The target was a DUF3630 domain-containing protein.

Target sequence: MQQLTAEALKQQASRQDELILLAFPLPDTPARANQFANRLGVVLDAVPQPPEWGADRMQVIYSAGELRFLLCIEWLCDAMWLEPAGGAASNTDTLWQHISSK

Starting nanobody, numbered sequentially along the chain: DVQLVESGGGLVQAGGSLGLSCAASGTLFPIRREGWYRQAPGKQREMVATSTIRGRPDYADSAKGRFTISRDNAKNTVYLQMNSLKPEDTAVYYCNYLDPDRYGNINDYWGQGTQVTVSS

This is the structural model for those sequences.
């Protein structure tokens, strides 16, 4: 998997509704999914929690100061996205501004 | 609850065309997979076409080049355009939504079906 950069993230990210869609190919192994999640944390200056796995889904919570957000990968629906993880300071606009500042 | 209603079925002569639509009532999560399936009498239900938010449809071999799936997210509607219809396309056509919830479960919604009959 190519190394994720801030430039690549900004090129592949787009807003739809309350989500930020990521157009990257989905990782094809759990190890590659974990590697992507760790690299995303570096790019966004955000600290990941351990991944949570469902049947066809991975979720990772990140914290960057007061901003909290999720990375979600859903293989059955062929999707990868970011969304705010609750809290009054965490919304799609704030998350988008954080991504854009990198 | 989500309800799916198919429409557009009917009788058509071989070589003709028919457009199906499936409207969802209720709130759907934007991250979902839509599909069209069909079942002829005495046969198992089979996939015809599926699509996701990335817009990369997958088709059964029997449908490739003849059928086109599309979606209108604003209307929560998915479509199946069927061209060059053959008698073997005769079946009840069902729409299907696979909708992950926030807990990691997959919710599987089906419509009641719409009859497509292709005469010789």
């Amino acid at each position: 998997m190519q190394q994720l950069t801030a430039e690549a993230l900004k090129q592949q990210a787009s807003r739809q509704d309350e989500l930020i869609l990521l157009a990257f190919p989905l990782p094809d192994t759990p190890a590659r999914a974990n590697q992507f999640a760790n690299r995303l944390g570096v790019v966004l200056d955000a600290v990941p929690q351990p991944p949570e796995w469902g049947a066809d889904r991975m979720q990772v919570i990140y914290s960057a100061g007061e901003l909290r957000f999720l990375l979600c990968i859903e293989w059955l629906c062929d999707a990868m996205w970011l969304e705010p993880a609750g809290g009054a300071a965490s919304n799609t606009d704030t998350l988008w501004q954080h991504i854009s500042s990198k | 609850d989500v309800q799916l209603v198919e429409s557009g079925g009917g009788l058509v002569q071989a070589g003709g065309s028919l457009g199906l639509s499936c409207a969802a009532s209720g709130t759907l999560f934007p991250i979902r997979r839509e599909g069209w399936y069909r079942q002829a009498p005495g046969k198992q239900r089979e996939m015809v076409a599926t699509s996701t938010i990335r817009g990369r449809p997958d088709y059964a071999d029997s449908a490739k080049g003849r059928f086109t799936i599309s979606r209108d997210n604003a209307k929560n509607t998915v479509y199946l355009q069927m061209n060059s219809l053959k008698p073997e396309d005769t079946a009840v056509y069902y729409c299907n939504y696979l909708d992950p919830d926030r807990y990691g479960n997959i919710n599987d919604y089906w419509g009641q079906g719409t009859q497509v009959t292709v005469s010789s």

All structures and binding outcomes described here were computed, not measured.

## Mutant 1: I31 and T52

The binder replacements I31->E and T52->I ranked lower than the starting design, which remained the baseline. I31 in CDR1 had rested against target L19, A79 and W81, and T52 in CDR2 against target C77 and D78. The mutant could not be placed reliably. Burying a carboxylate in that hydrophobic patch was probably costly, though losing the threonine hydroxyl may also have mattered.

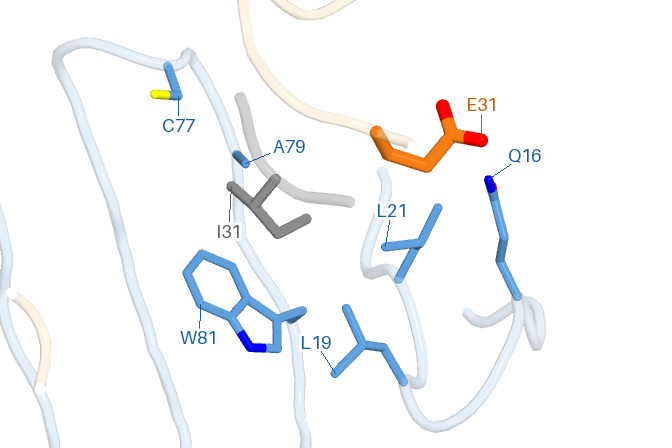
I31->E overlaid on the baseline pose near target L19, A79 and W81, with the old side chain gray, the new one orange and target residues blue. The close-ups each come from a single predicted structure, whose polar contacts are dashed; some don't hold up in repeat predictions, and the text doesn't count them.

## Mutant 2: F29 and I53

Together, F29->E and I53->V were predicted to weaken binding. Binder F29 had lain against target W81, and binder I53 against target L21. No dependable pose emerged, but both replacements removed nonpolar surface that had covered hydrophobic target side chains, a plausible cause.

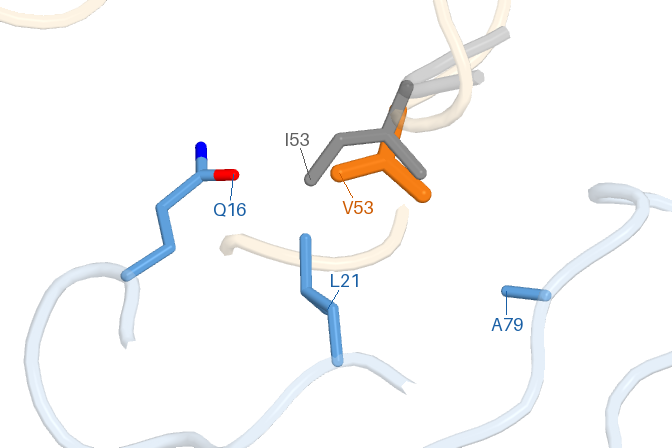
I53->V beside target Q16, L21 and A79.

## Mutant 3: R33 and N107

R33->I with N107->T was expected to hurt. Binder R33 had donated a hydrogen bond to the backbone of target L76, which an isoleucine side chain cannot do. Binder N107 had no consistent partner, making the arginine the likelier loss, although the mutant's own contacts were uncertain.

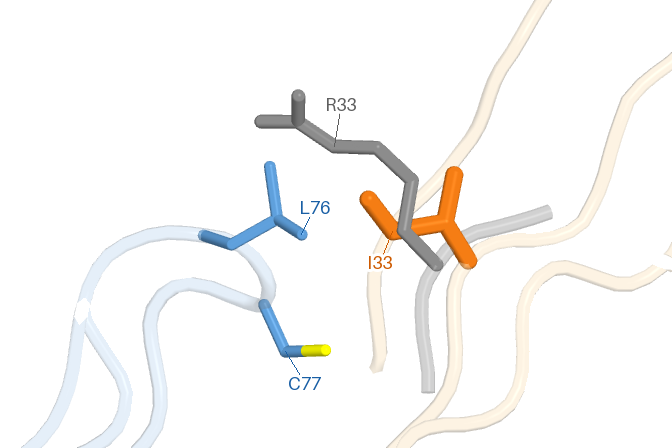
R33->I next to target L76 and C77.

## Mutant 4: R54 and L98

The mutant carrying R54->H and L98->Q ranked lower. Binder R54 had hydrogen-bonded to the target backbone at F24 and D78, while binder L98 leaned on target L76. The new complex was too uncertain to interpret. Histidine may have been too short to reach those backbone groups, and glutamine too polar to suit a leucine partner.

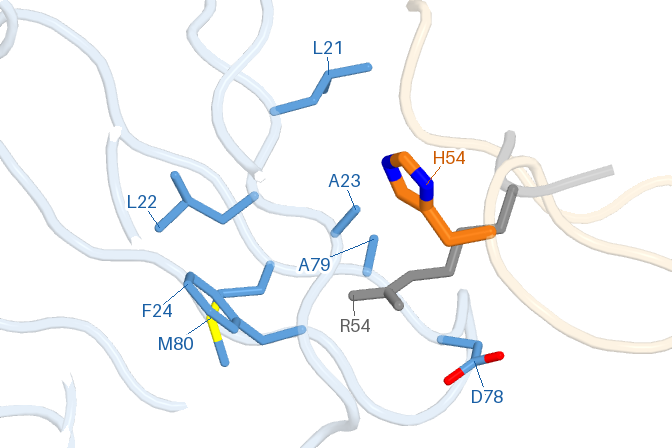
R54->H among target L22, A23, F24 and D78.

## Mutant 5: R32 and R33

Weaker binding was predicted for R32->Y plus R33->Y. Binder R32 had only grazed target C77, whereas R33 held the hydrogen bond to the target L76 backbone. Losing that bond or crowding the loop with adjacent rings could explain the result, but there was no trustworthy pose to decide between them.

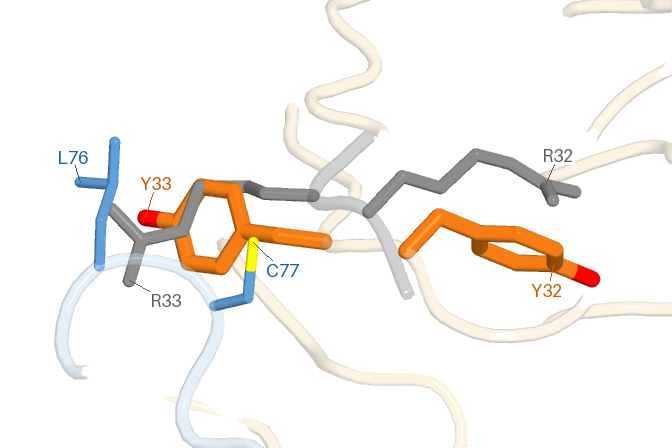
R32->Y and R33->Y by target L76 and C77.

## Mutant 6: P30 and R32

Pairing P30->G with R32->K was expected to hurt. Binder P30 had sat against target L19, and lysine kept the charge of the marginally engaged R32. The mutant's placement was unclear. Glycine removes proline's nonpolar ring and frees the backbone, so CDR1 may have lost both a contact and some rigidity.

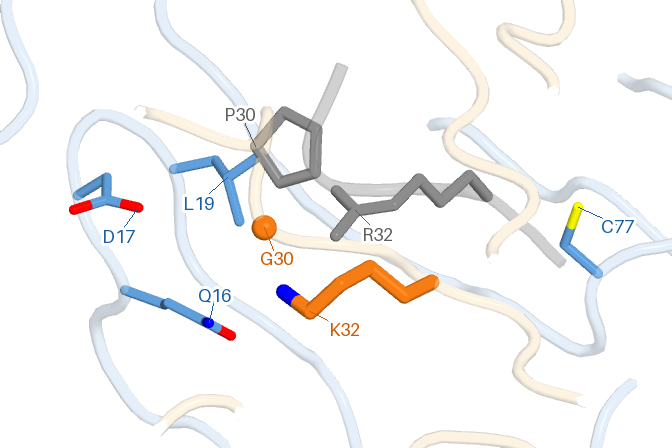
P30->G and R32->K with target D17, L19 and C77.

## Mutant 7: R33 and G104

R33->L and G104->D ranked lower, leaving the starting design as the baseline. Leucine could not supply the side-chain hydrogen bond to the target L76 backbone. Binder G104 had brushed target R57, so aspartate might have offered a charge pair, but no reliable pose supported one.

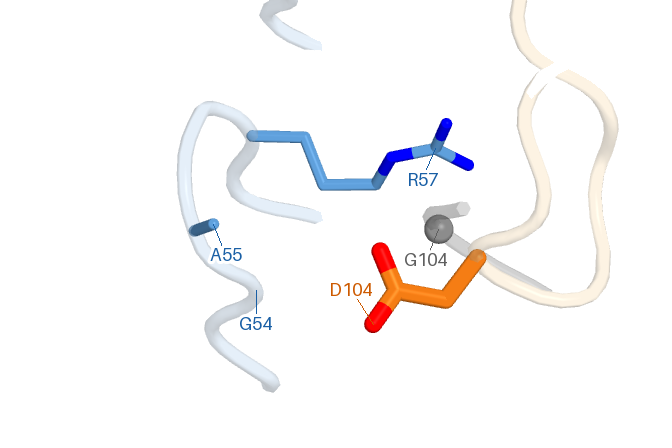
G104->D near target G54, A55 and R57.

## Mutant 8: I53 and D101

I53->F and D101->Y ranked higher, and both entered the baseline. Binder F53 kept the contact with target L21, reached target A79 and formed a backbone-to-backbone hydrogen bond with target C77. Binder Y101 made no lasting contact, giving up the bond from the D101 backbone to target R57.

Elsewhere, binder R33 settled against target L76 and binder P100 against target W81, while binder T52 left target C77. The phenyl ring may have filled the hydrophobic surface better, though its effect was not isolated.

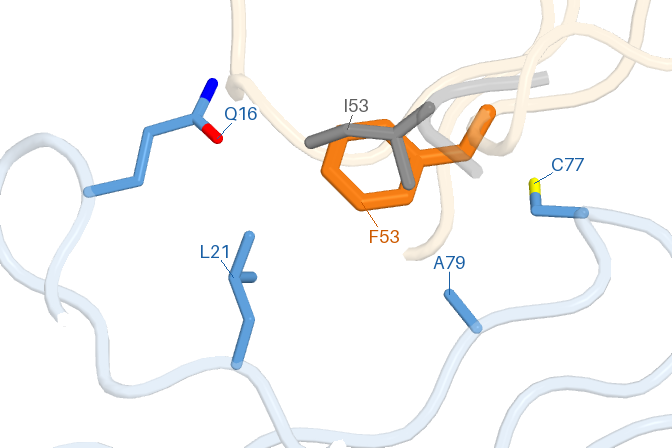
I53->F beside target L21, C77 and A79.

## Mutant 9: R54 and P100

The combination of R54->K and P100->R was predicted to weaken binding greatly. Binder R54 had hydrogen-bonded to the target backbone at L22, F24 and D78, and binder P100 had nestled against target E74, C77 and W81. No credible pose resulted. Lysine keeps the charge but lacks the broad guanidinium group that can bridge separate carbonyls, and a long arginine may have fitted poorly in proline's place.

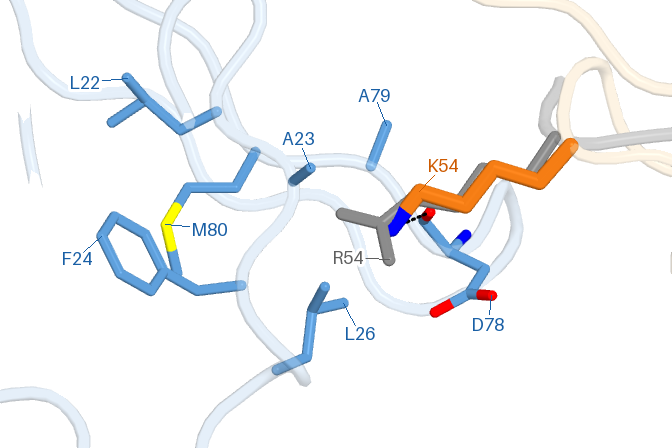
R54->K near target L22, F24 and D78.

## Mutant 10: L28, F29 and P30

The CDR1 replacements L28->I, F29->S and P30->F were expected to help and were all carried forward. Binder P30 had by then rested on target D17, whereas F30 lay against target Q16 and L21. Binder F29 had only skimmed target W81 and E83, and neither S29 nor I28 held a steady contact. In effect, the loop's aromatic ring moved to where it seemed better used.

Binder R54 gained a salt bridge to target D78, and binder T52 and Y101 met target C77 and L19, respectively. The packing of binder R33 against target L76 and the backbone bond of binder F53 were lost.

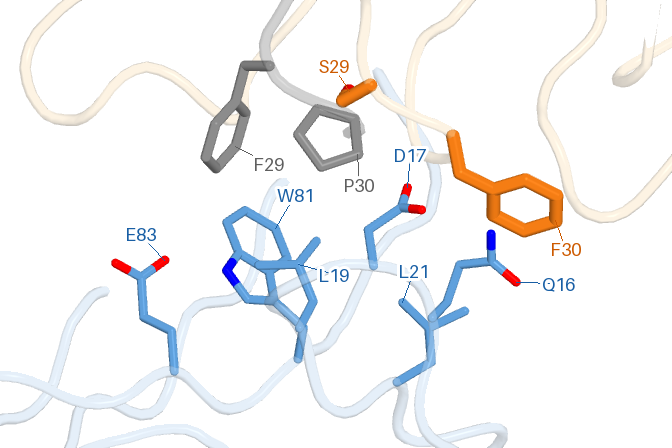
P30->F and F29->S with target Q16, D17, L21 and W81.

## Mutant 11: R33 and R54

With R33->V and R54->K, the design ranked far lower. Binder R33 had touched target C77, and binder R54 had combined its salt bridge with hydrogen bonds to the target backbone at A23, F24 and D78. The mutant's pose was unresolved. This second steep fall with lysine suggested that charge alone was insufficient at position 54, though another replacement accompanied it both times.

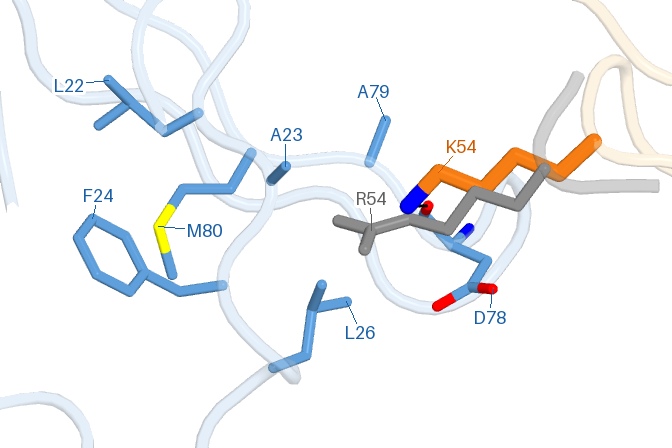
R54->K alongside target A23, F24 and D78.

## Mutant 12: F30 and Y101

F30->M and Y101->P were predicted to weaken binding. Binder M30 still met target Q16 and L21, while position 101 traded packing against target L19 for a backbone hydrogen bond to target R57. Binder R102 gained a backbone bond to target Q59 and a salt bridge to target E83, but binder F53 and P100 lost target A79 and E74, respectively. The new polar contacts apparently did not repay the lost packing.

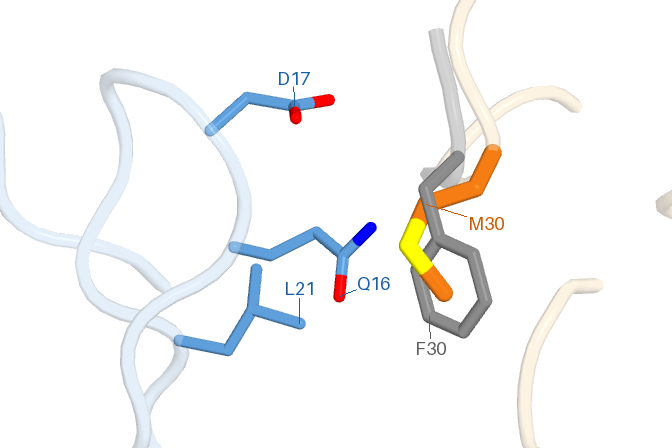
F30->M by target Q16, D17 and L21.

## Mutant 13: R32 and P57

R32->F with P57->T was predicted to strengthen binding greatly and became the baseline. Where binder R32 had hardly reached target C77, F32 sat among target L19, C77, A79 and W81. The pose shifted: binder I31 withdrew from target L19 and W81, binder S29 hydrogen-bonded to target D17, and binder R54 lost its bond to the target D78 backbone while gaining packing against target A23.

Binder position 57 had no stable contact before or after. The fit of an uncharged ring into the hydrophobic patch was therefore the likelier explanation, although an indirect effect of T57 could not be excluded.

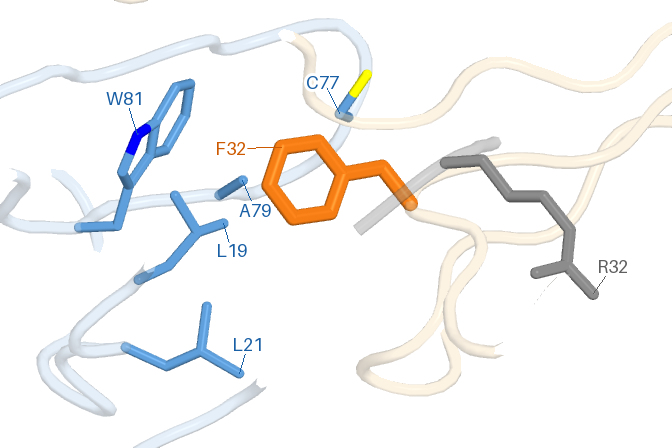
R32->F among target L19, C77, A79 and W81.

## Mutant 14: S29 and R33

S29->R and R33->T were expected to hurt considerably. Binder R29 exchanged the hydrogen bond to target D17 for contacts with target E18 and L19 and a salt bridge to target E83. Binder T33 scarcely reached target C77 and lost both packing and hydrogen bonding to target L76. Binder L98 and P100 also came away from target C77 and L19, respectively. The new charge pair seemed a poor trade for this loosening around the hydrophobic patch.

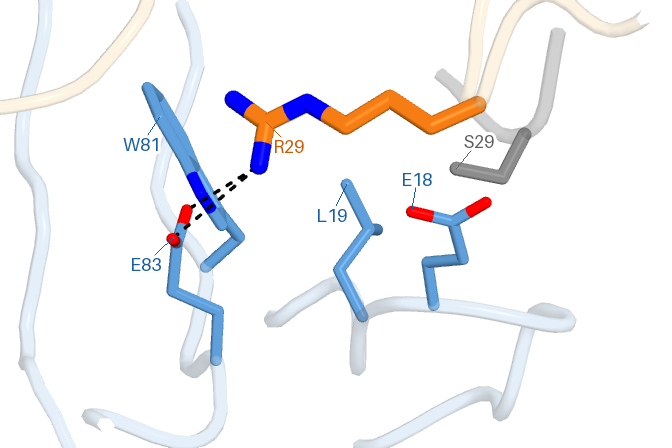
S29->R near target E18, L19 and E83, with the old binder overlaid on the new pose.

## Mutant 15: D99, Y101 and Y103

In CDR3, D99->T, Y101->N and Y103->G ranked higher and were all kept. Binder position 99 remained without a steady partner, and N101 only brushed target E83. Binder G103 retained the backbone hydrogen bond to target E83 and added one to target Q59, which the backbone of binder G104 now also engaged. Glycine's flexibility may have let the loop present its main chain to these polar residues, though the replacements were not tested separately.

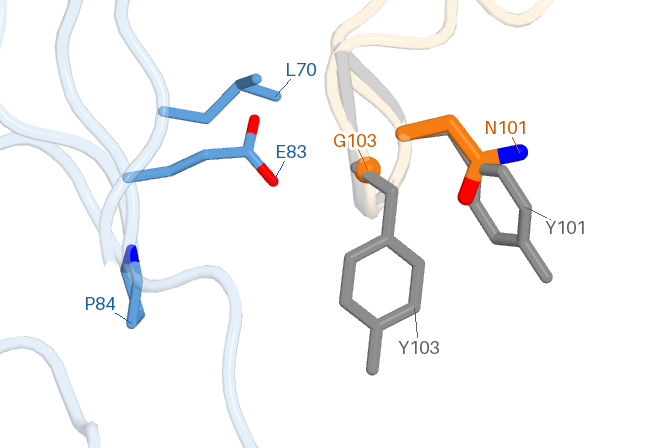
Y103->G and Y101->N near target L70, E83 and P84.

## Mutant 16: F32, N101 and R102

Much weaker binding was predicted for F32->S, N101->S and R102->K. Binder S32 kept only a faint touch on target C77, S101 had no regular partner, and K102 lost the salt bridge to target E18. Binder I31 gained contacts with target L21, C77 and A79, but the hydrogen bonds from binder S29 and R33 disappeared. A small polar serine probably could not fill the space left by the ring, and the lost charge pair may have added to the cost.

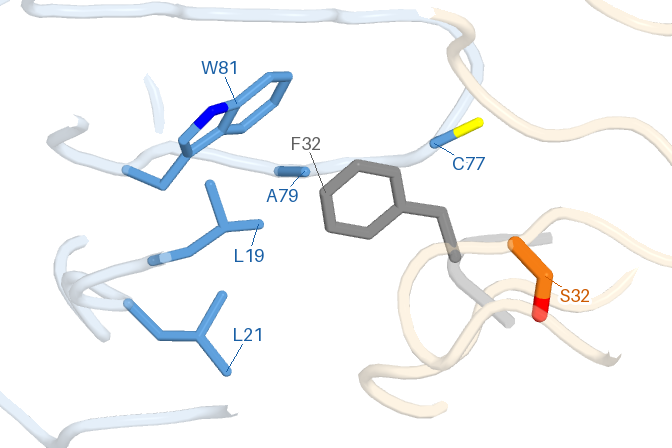
F32->S with target L19, C77, A79 and W81.

## Mutant 17: F32 and I106

F32->W plus I106->Y ranked far lower. Binder W32 kept phenylalanine's partners and added target L21, while binder Y106 extended from target E74 to L76 and C77. CDR2 gained hydrogen bonds, but binder R54 lost its salt bridge to target D78, binder T52 left target C77, and binder G104 lost its bond to target Q59. The larger rings may have disturbed the fit, but the contacts did not clearly explain so large a drop.

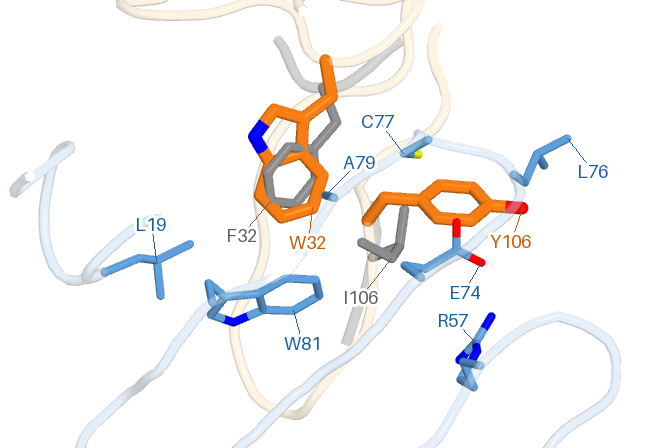
F32->W and I106->Y with target L19, E74, L76, C77 and W81.

## Mutant 18: P100, G103 and I106

P100->I, G103->L and I106->V were expected to hurt substantially and were not kept. Binder P100 had rested on target L19 and binder I106 on target E74, while the G103 backbone bonded to target Q59 and E83. The mutant had no well-defined placement. Proline and glycine both shape a backbone in unusual ways, so replacing them may have disrupted the conformation of CDR3.

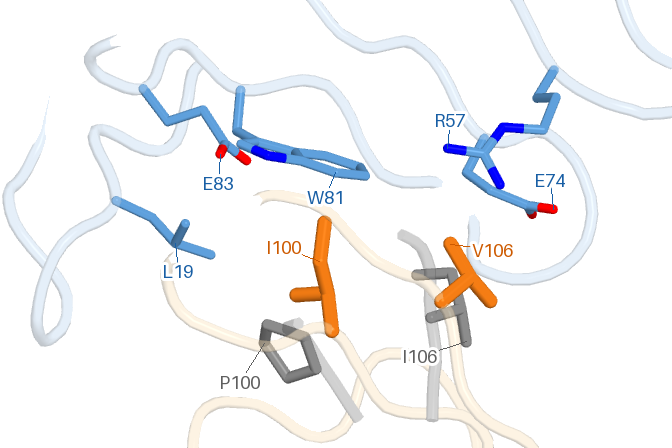
I106->V and P100->I overlaid on the baseline pose near target L19, R57 and E74.

## The resulting design

Mutant 15 was the best overall, ranking far higher than the start, with a confidently predicted interface. It carried L28->I, F29->S, P30->F, R32->F, I53->F, P57->T, D99->T, D101->N and Y103->G.

Final sequence: DVQLVESGGGLVQAGGSLGLSCAASGTISFIFREGWYRQAPGKQREMVATSTFRGRTDYADSAKGRFTISRDNAKNTVYLQMNSLKPEDTAVYYCNYLTPNRGGNINDYWGQGTQVTVSS

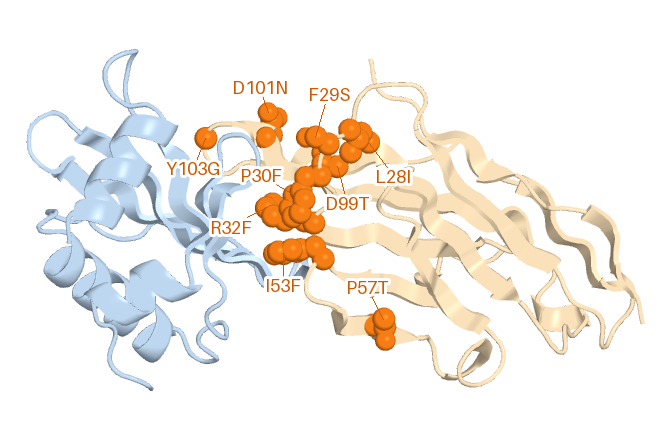
The whole final complex, with the target pale blue, the binder pale orange and side chains that differ from the start shown as orange spheres.

## What the predictions favored

The predictions favored covering the target's hydrophobic patch with phenylalanines: binder F32 on target L19, C77, A79 and W81, flanked by F30 on target Q16 and L21 and F53 on target A79. Binder T52, L98, P100 and I106 supplied smaller packing side chains.

Around the patch, they favored binder arginines that could reach the target backbone: R33 to L76, R56 to W75 and L76, and R54 to A23 and F24. Binder R54 and R102 paired with target D78 and E18, respectively, and binder S29 bonded to target D17. Glycines at binder positions 103 and 104 suited main-chain bonding to target Q59 and E83.

Since every mutant combined replacements, the things to avoid were inferences: replacing binder R33 or R54, even with lysine at 54; putting glutamate against the hydrophobic patch; shrinking F32 to serine or enlarging it to tryptophan; and exchanging P100 or G103 for bulkier residues.